Side-chain swaps in a minibinder for an SCP2 domain

The target is an SCP2 domain-containing protein from Actinomycetota, or possibly one domain of it.

Target sequence: MNKEIFNYLETVTQSLNINNKDNLNKIYLQIISDEDITTINLGNSNIGFENEVDYLIIKMDESTFFNLKDNKKHPEDLMFDEKIKIKGNLDLLK

Starting binder: SISALERAGFTAEERALFLFLKVIFLVSQGREPLTDEVLREFKKNFSPEIVELAIAFYRKKNQ

A model of the two together, with the target as the first chain:
Amino acid sequence: MNKEIFNYLETVTQSLNINNKDNLNKIYLQIISDEDITTINLGNSNIGFENEVDYLIIKMDESTFFNLKDNKKHPEDLMFDEKIKIKGNLDLLK
Amino acid sequence: SISALERAGFTAEERALFLFLKVIFLVSQGREPLTDEVLREFKKNFSPEIVELAIAFYRKKNQ
Repeated sequence: MNKEIFNYLETVTQSLNINNKDNLNKIYLQIISDEDITTINLGNSNIGFENEVDYLIIKMDESTFFNLKDNKKHPEDLMFDEKIKIKGNLDLLK
Repeated sequence: SISALERAGFTAEERALFLFLKVIFLVSQGREPLTDEVLREFKKNFSPEIVELAIAFYRKKNQ
């Protein structure tokens, strides 16, 4: 697991100022590397997937995450290249 | 823009994901400022939890 990605996401989620995270706790970022796949909850930064009924998983490899984070590639280019995949209920963003 | 994604044949779900990623990564990096107008549009499309996540990414970038 890449510690830089985990630390970045943990710092972001620790700054959230909301009491109710019902939808956000169902949304996951899945980072795919050469050696493993890490699934990170966007509500609390816990590692692992625990929701089996109503969830959203956003999938990308490590390079895609850093291209987004560091503004080296635009999301539309990455989506055209199929570098970002989803599984589950996209309505959880609404 | 959403219009460009429609011409490319992306589904409504994929366009919503694009808007979410655009706000999370590109606005937080200063390519578009988080103006009142951007925030109002984001609030129309996303739940309060997602809006707070976008603001958290924006704050992290500007530290």

Every structure and effect on binding here is a prediction, presumably a reasonable guess, and none has been measured.

1. Q: L17D puts a carboxylate in place of a leucine in binder helix 2. The starting design has no reliable pose, so its contacts are unknown. What does the charge do? A: It is predicted to destabilize the complex, and the swap is dropped. Aspartate is costly to bury and a poor helix former, and either could matter.

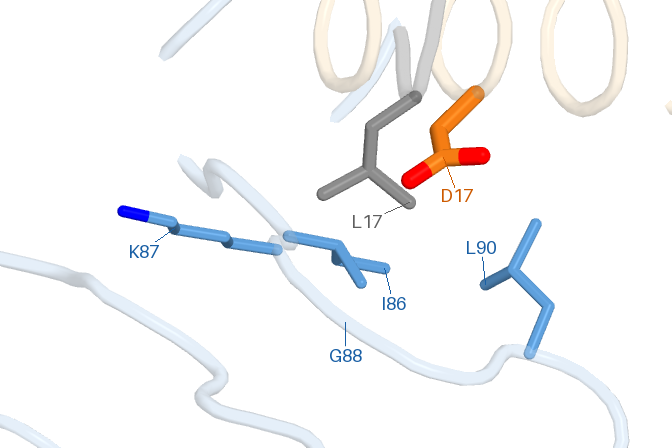
L17D near target Ile86, Lys87 and Leu90, with the old binder overlaid on the new pose, the old side chain gray, the new one orange and target residues blue. Only one of the repeated predictions is pictured each time, with dashes for its possible hydrogen bonds; the text goes by what most predictions agree on, which may be fewer bonds.

2. Q: What if L21S makes a helix 2 side chain small and polar, while F57Y adds a hydroxyl in helix 4? A: Together they are predicted to destabilize the complex. Losing a hydrophobic leucine may be the cost, but there is no trustworthy pose and the two effects cannot be separated.

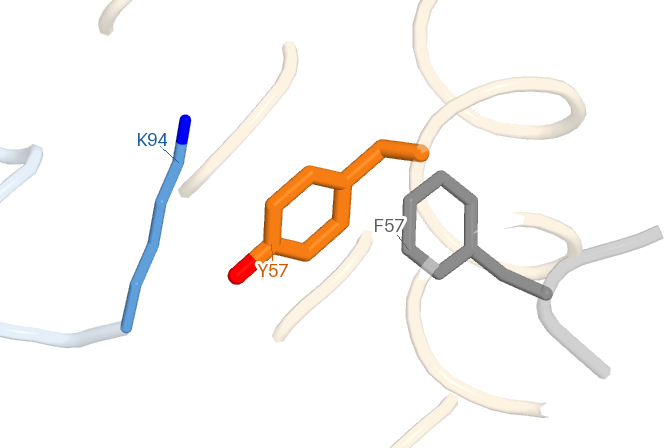
F57Y with target Lys94, the old binder overlaid on the new pose.

3. Q: A8L adds bulk to binder helix 1, and F57S removes a ring from helix 4. How does this candidate fare? A: Predicted stability is about the same, so the starting design stays. The binder's placement remains uncertain.

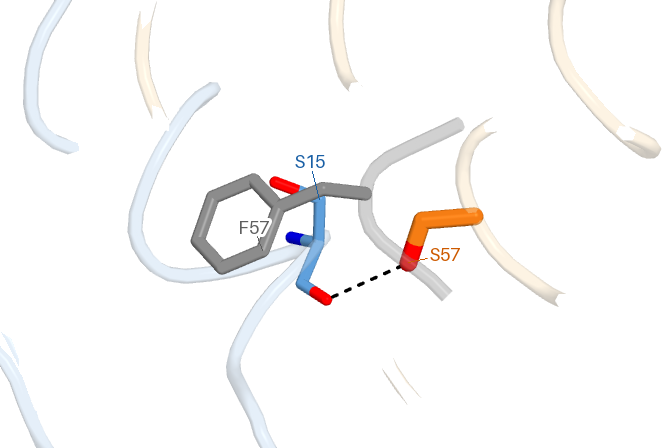
F57S beside target Ser15, with the old binder superimposed on the new pose.

4. Q: Suppose two charged binder residues turn aromatic, through K22Y in helix 2 and E49W in helix 4. What follows? A: The pair is predicted to destabilize the complex and is set aside. No dependable contacts are available to explain why.

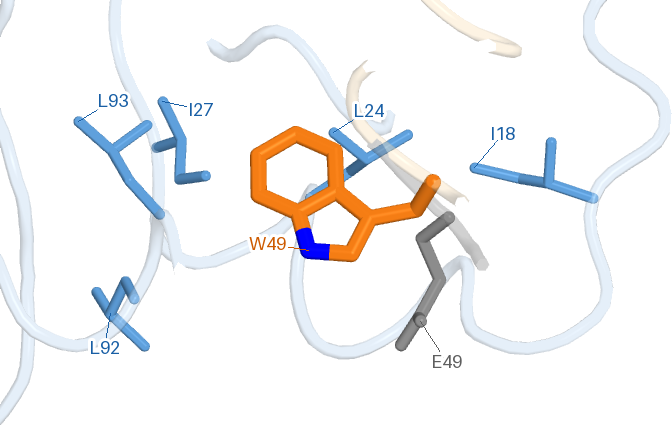
E49W among target Ile18, Leu24, Ile27 and Leu93, the old binder overlaid on the new pose.

5. Q: E52D shortens an acidic side chain in binder helix 4 by one carbon. Does that matter? A: The swap is predicted to leave stability much as it is, and is not kept. Asp52 rests against target Ile18 in the model, with no evident benefit.

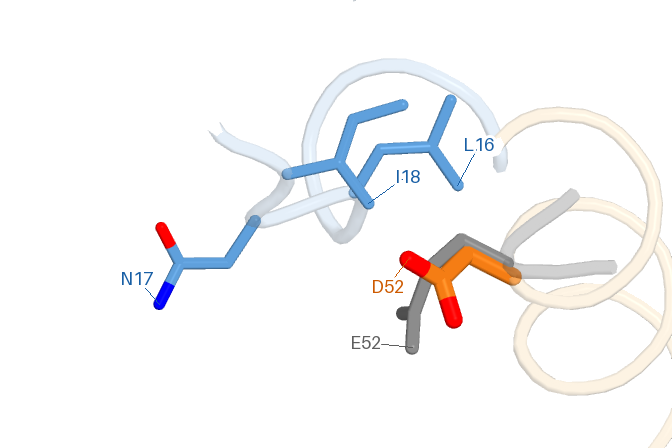
E52D with target Leu16, Asn17 and Ile18.

6. Q: What about removing two of the binder's acids, with E13G in helix 2 and E52A in helix 4? A: Little change is predicted, and the starting design remains the best design so far. Ala52 meets target Ile18, while Gly13 only grazes target Leu90 and Lys94. Position 52 seems to care little about charge.

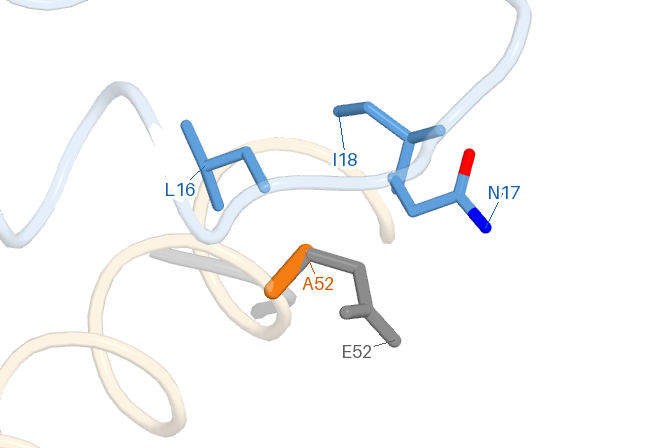
E52A with target Leu16, Asn17 and Ile18.

7. Q: S47K puts a positive charge in a binder loop, and A56W puts a large ring on helix 4. What is their joint effect? A: They are predicted neither to stabilize nor to destabilize the complex appreciably, and neither is kept. The pose is too uncertain to assign them partners.

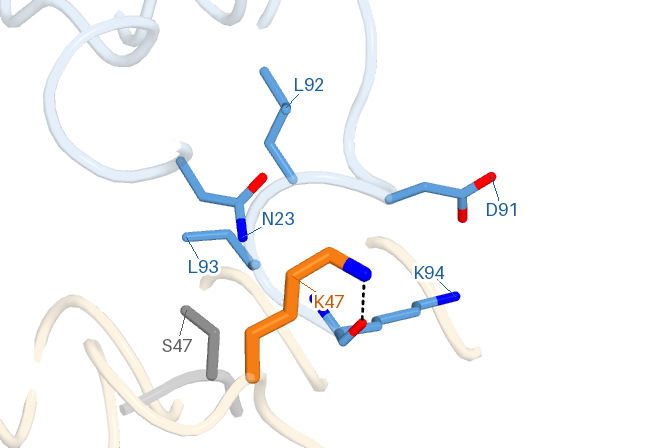
S47K near target Asn23, Asp91, Leu93 and Lys94.

8. Q: In binder helix 4, E49W and I50E add a ring and move an acid one place along. How does the complex respond? A: These swaps are predicted to destabilize it, with no clear pose emerging. Both candidates carrying Trp49 do worse, which casts suspicion on it, though it is never tried alone.

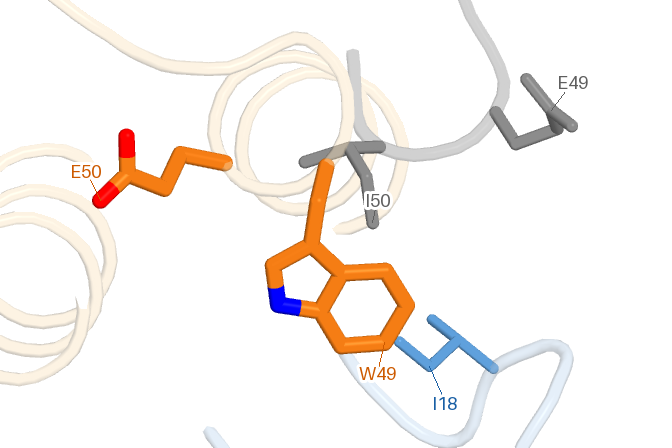
E49W and I50E with target Ile18, the old binder overlaid on the new pose.

9. Q: K22V trades a long, charged side chain in binder helix 2 for a short, branched one. Which way does it go? A: Valine is predicted to destabilize the complex, so lysine stays. Contacts offer no explanation. Since the Tyr22 candidate also suffers, lysine's charge or its preference for helices may be useful.

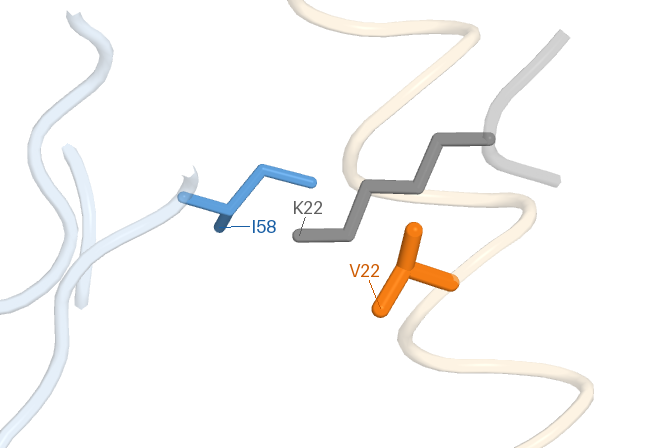
K22V with target Ile58, the old binder superimposed on the new pose.

10. Q: What happens when F57W enlarges the aromatic ring in binder helix 4? A: Predicted stability hardly moves, and the starting design holds its place. The pose is still unresolved, so extra ring surface apparently offers little here.

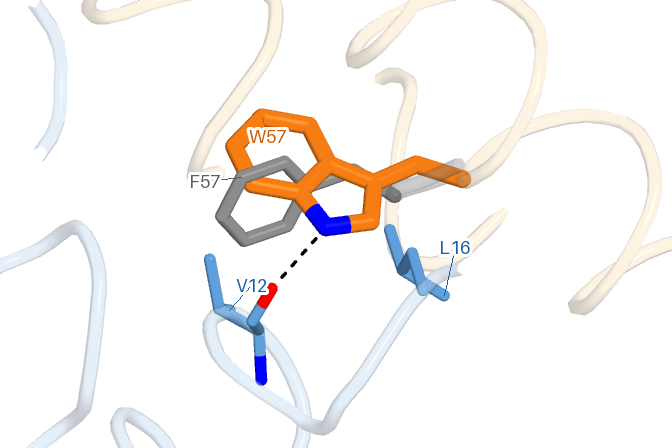
F57W near target Val12 and Leu16, the old binder overlaid on the new pose.

11. Q: S3R adds a long, positive side chain to binder helix 1, and F57A cuts the helix 4 phenylalanine back to a methyl group. What results? A: The pair is predicted to stabilize the complex, giving a new best design so far. Ala57 sits against target Ser15, while Arg3 finds no consistent partner. A small, helix-friendly residue may let helix 4 settle, but the Ser57 candidate shows no gain from smallness, and neither swap can take sole credit.

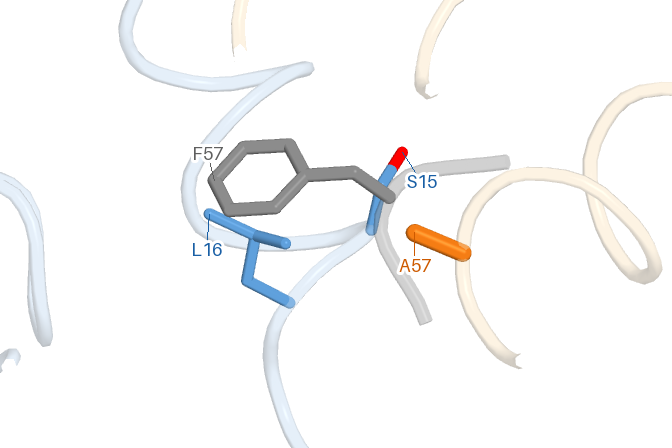
F57A beside target Ser15 and Leu16, the old binder overlaid on the new pose.

12. Q: Binder Glu13 in helix 2 lies against target Leu90, and binder Ile50 in helix 4 brushes target Leu92 and Leu93. What do E13D and I50W bring? A: They are predicted to make little difference and are not carried forward. Trp50 contacts target Leu24 and Ile27 and hydrogen-bonds to the Leu93 backbone. Asp13 keeps target Leu90 and forms a salt bridge with Lys94, but sits near negatively charged Asp91. Elsewhere the binder gains contacts with target Leu16 and Lys21, while Ala57 leaves target Ser15. Gains and costs may cancel.

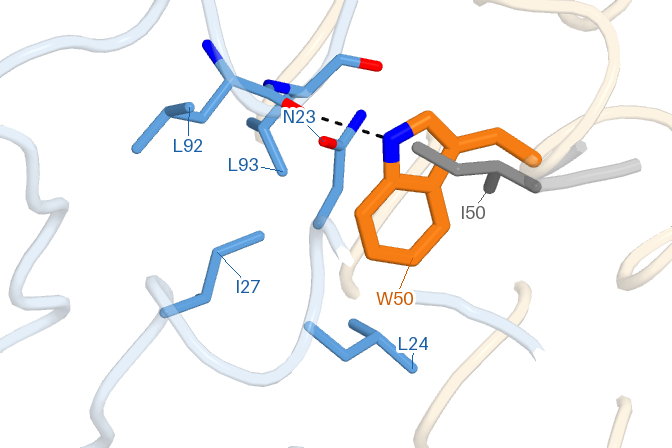
I50W among target Leu24, Ile27, Leu92 and Leu93.

13. Q: Binder Glu6 in helix 1 has no regular partner, while binder Phe18 in helix 2 touches target Pro75, Glu76 and Met79. How do E6Y and F18W fare? A: They are predicted to stabilize the complex greatly, and both are kept. Tyr6 lies on target Glu76 and Phe80. Trp18 contacts target Met79 and Glu76, giving the latter a hydrogen bond that phenylalanine cannot make. Binder Arg3 now reaches target His74, Glu76 and Asp77, although binder Leu5 and Phe10 part from target Glu76 and Phe80, respectively. Removing an acid and adding a donor probably both suit this acidic patch, but their shares are unknown.

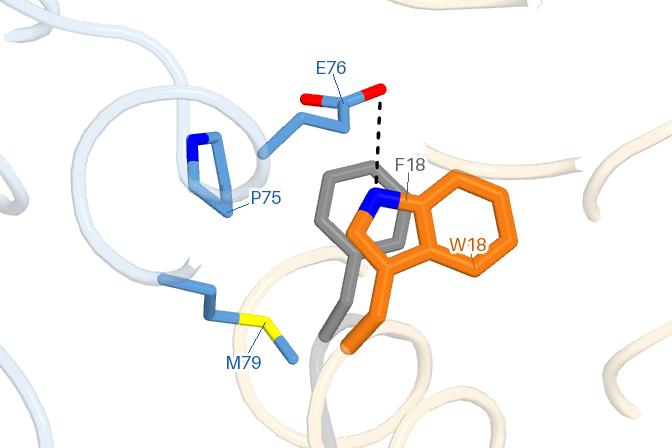
F18W with target Pro75, Glu76 and Met79.

14. Q: Binder Leu53 in helix 4 makes only light contact with target Leu16 and Ile18. What does L53E do? A: It is predicted to destabilize the complex severely and is rejected. The binder no longer has a reliable pose. A charge facing these hydrophobic residues is probably costly, however light the original contact.

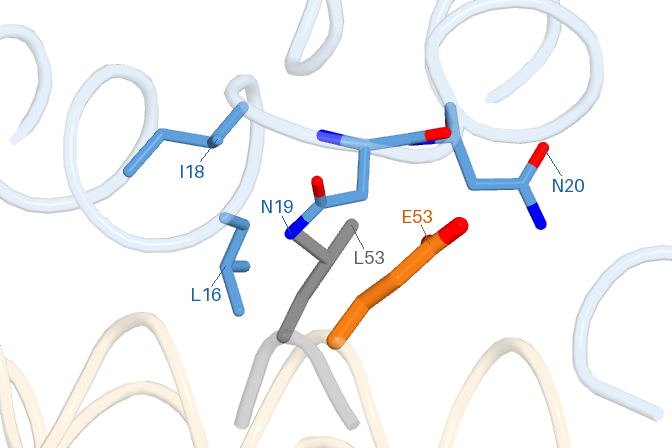
L53E near target Leu16, Ile18, Asn19 and Asn20.

15. Q: Phe46, in a binder loop, leans on target Leu93. What if F46L replaces its ring with a smaller aliphatic group? A: This swap is predicted to stabilize the complex by a large margin and joins the best design so far. Leu46 still meets target Leu93. Binder Glu13 gains a salt bridge to target Lys94 while nearing Asp91. Binder Phe25 now packs against target Tyr8 but loses its backbone hydrogen bond there and its contact with Leu9, and binder Ile24 leaves target Leu16. The local contact does not explain the gain; perhaps leucine lets the whole binder seat differently.

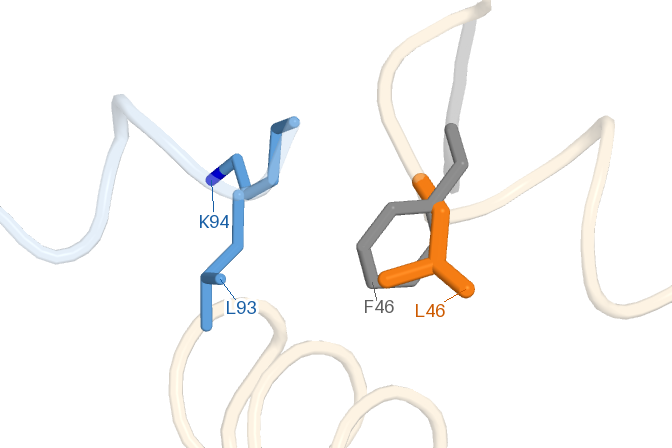
F46L beside target Leu93 and Lys94.

16. Q: Binder Leu26 in helix 2 touches target Pro75. How does a polar amide, L26Q, compare? A: The complex is predicted to be about as stable, so leucine stays. Gln26 only skims target Asn71 and Pro75. Binder Phe25 and Ala57 pick up target Met60 and Ser15, respectively, while binder Leu17 loses target Leu93, perhaps an even trade.

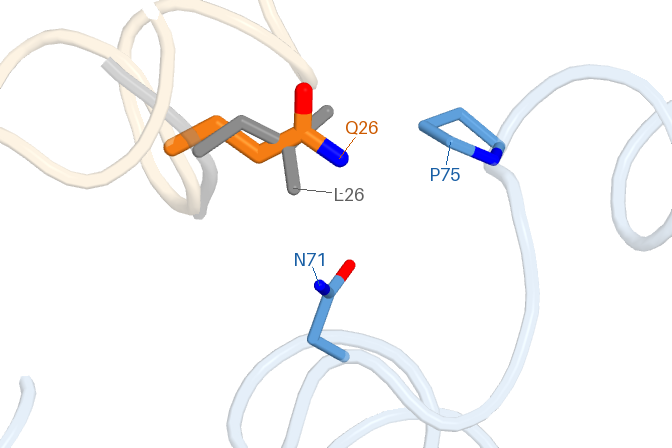
L26Q with target Asn71 and Pro75.

17. Q: Binder Tyr6 in helix 1 now covers target Glu76, Asp77 and Phe80. What comes of placing a positive charge there with Y6R? A: Predicted stability is essentially unchanged, and tyrosine is retained. Arg6 forms a salt bridge with target Asp77 and still touches Phe80, while binder Leu46 loses target Leu93. The charge pair may simply make up for lost packing.

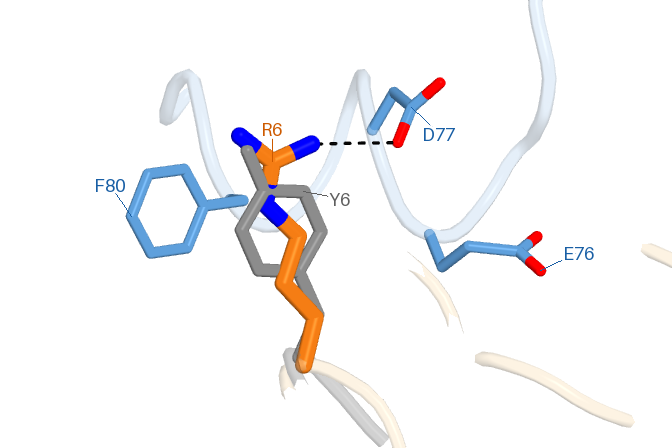
Y6R with target Glu76, Asp77 and Phe80.

18. Q: Binder Ser28, in the loop after helix 2, contacts target Val12. What is the effect of S28P? A: Proline is predicted to stabilize the complex and is kept. It still rests on target Val12. Binder Phe25 gains target Met60, and binder Gln29 meets target Lys69 and hydrogen-bonds to its backbone, although binder Leu46 loses target Leu93. Proline restricts the backbone and may hold the loop in a shape that presents its neighbors well.

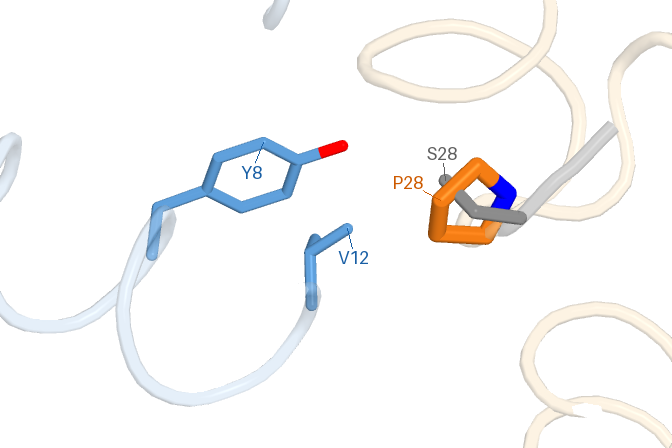
S28P near target Tyr8 and Val12.

The best design overall carries S3R, E6Y, F18W, S28P, F46L and F57A, and is predicted to form a far more stable complex than the starting design.

Final binder: SIRALYRAGFTAEERALWLFLKVIFLVPQGREPLTDEVLREFKKNLSPEIVELAIAAYRKKNQ

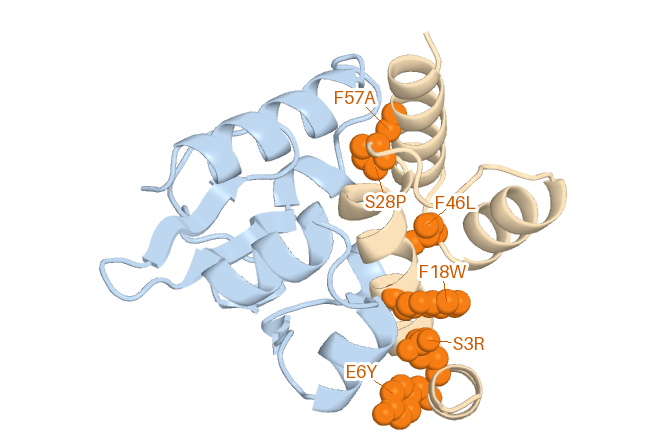
The whole final complex, with the target pale blue, the binder pale orange and side chains that differ from the start as orange spheres.

The predictions favor a hydrophobic face on binder helix 2. Its Leu17, Phe20 and Leu21 cover a target surface including Ile27, Ile58, Met79, Ile84 and Leu93, while its Phe25 lies among target Tyr8, Met60, Phe65 and Leu68. At target Glu76 and Asp77, they favor positive charges and hydrogen-bonding aromatics, supplied by binder Arg3, Arg7, Tyr6 and Trp18. On binder helix 4, Ile50 and Leu53 provide nonpolar packing, and Glu49 hydrogen-bonds to the backbone of target Asn23 and Leu24. The binder's loops do best with proline at 28 and leucine at 46, and alanine may suit position 57.

The predictions argue against acids at binder positions 17 and especially 53, and against valine in place of Lys22. Binder Ser21, Tyr22, Trp49 and Glu50 also look unfavorable, though each appears only in paired swaps.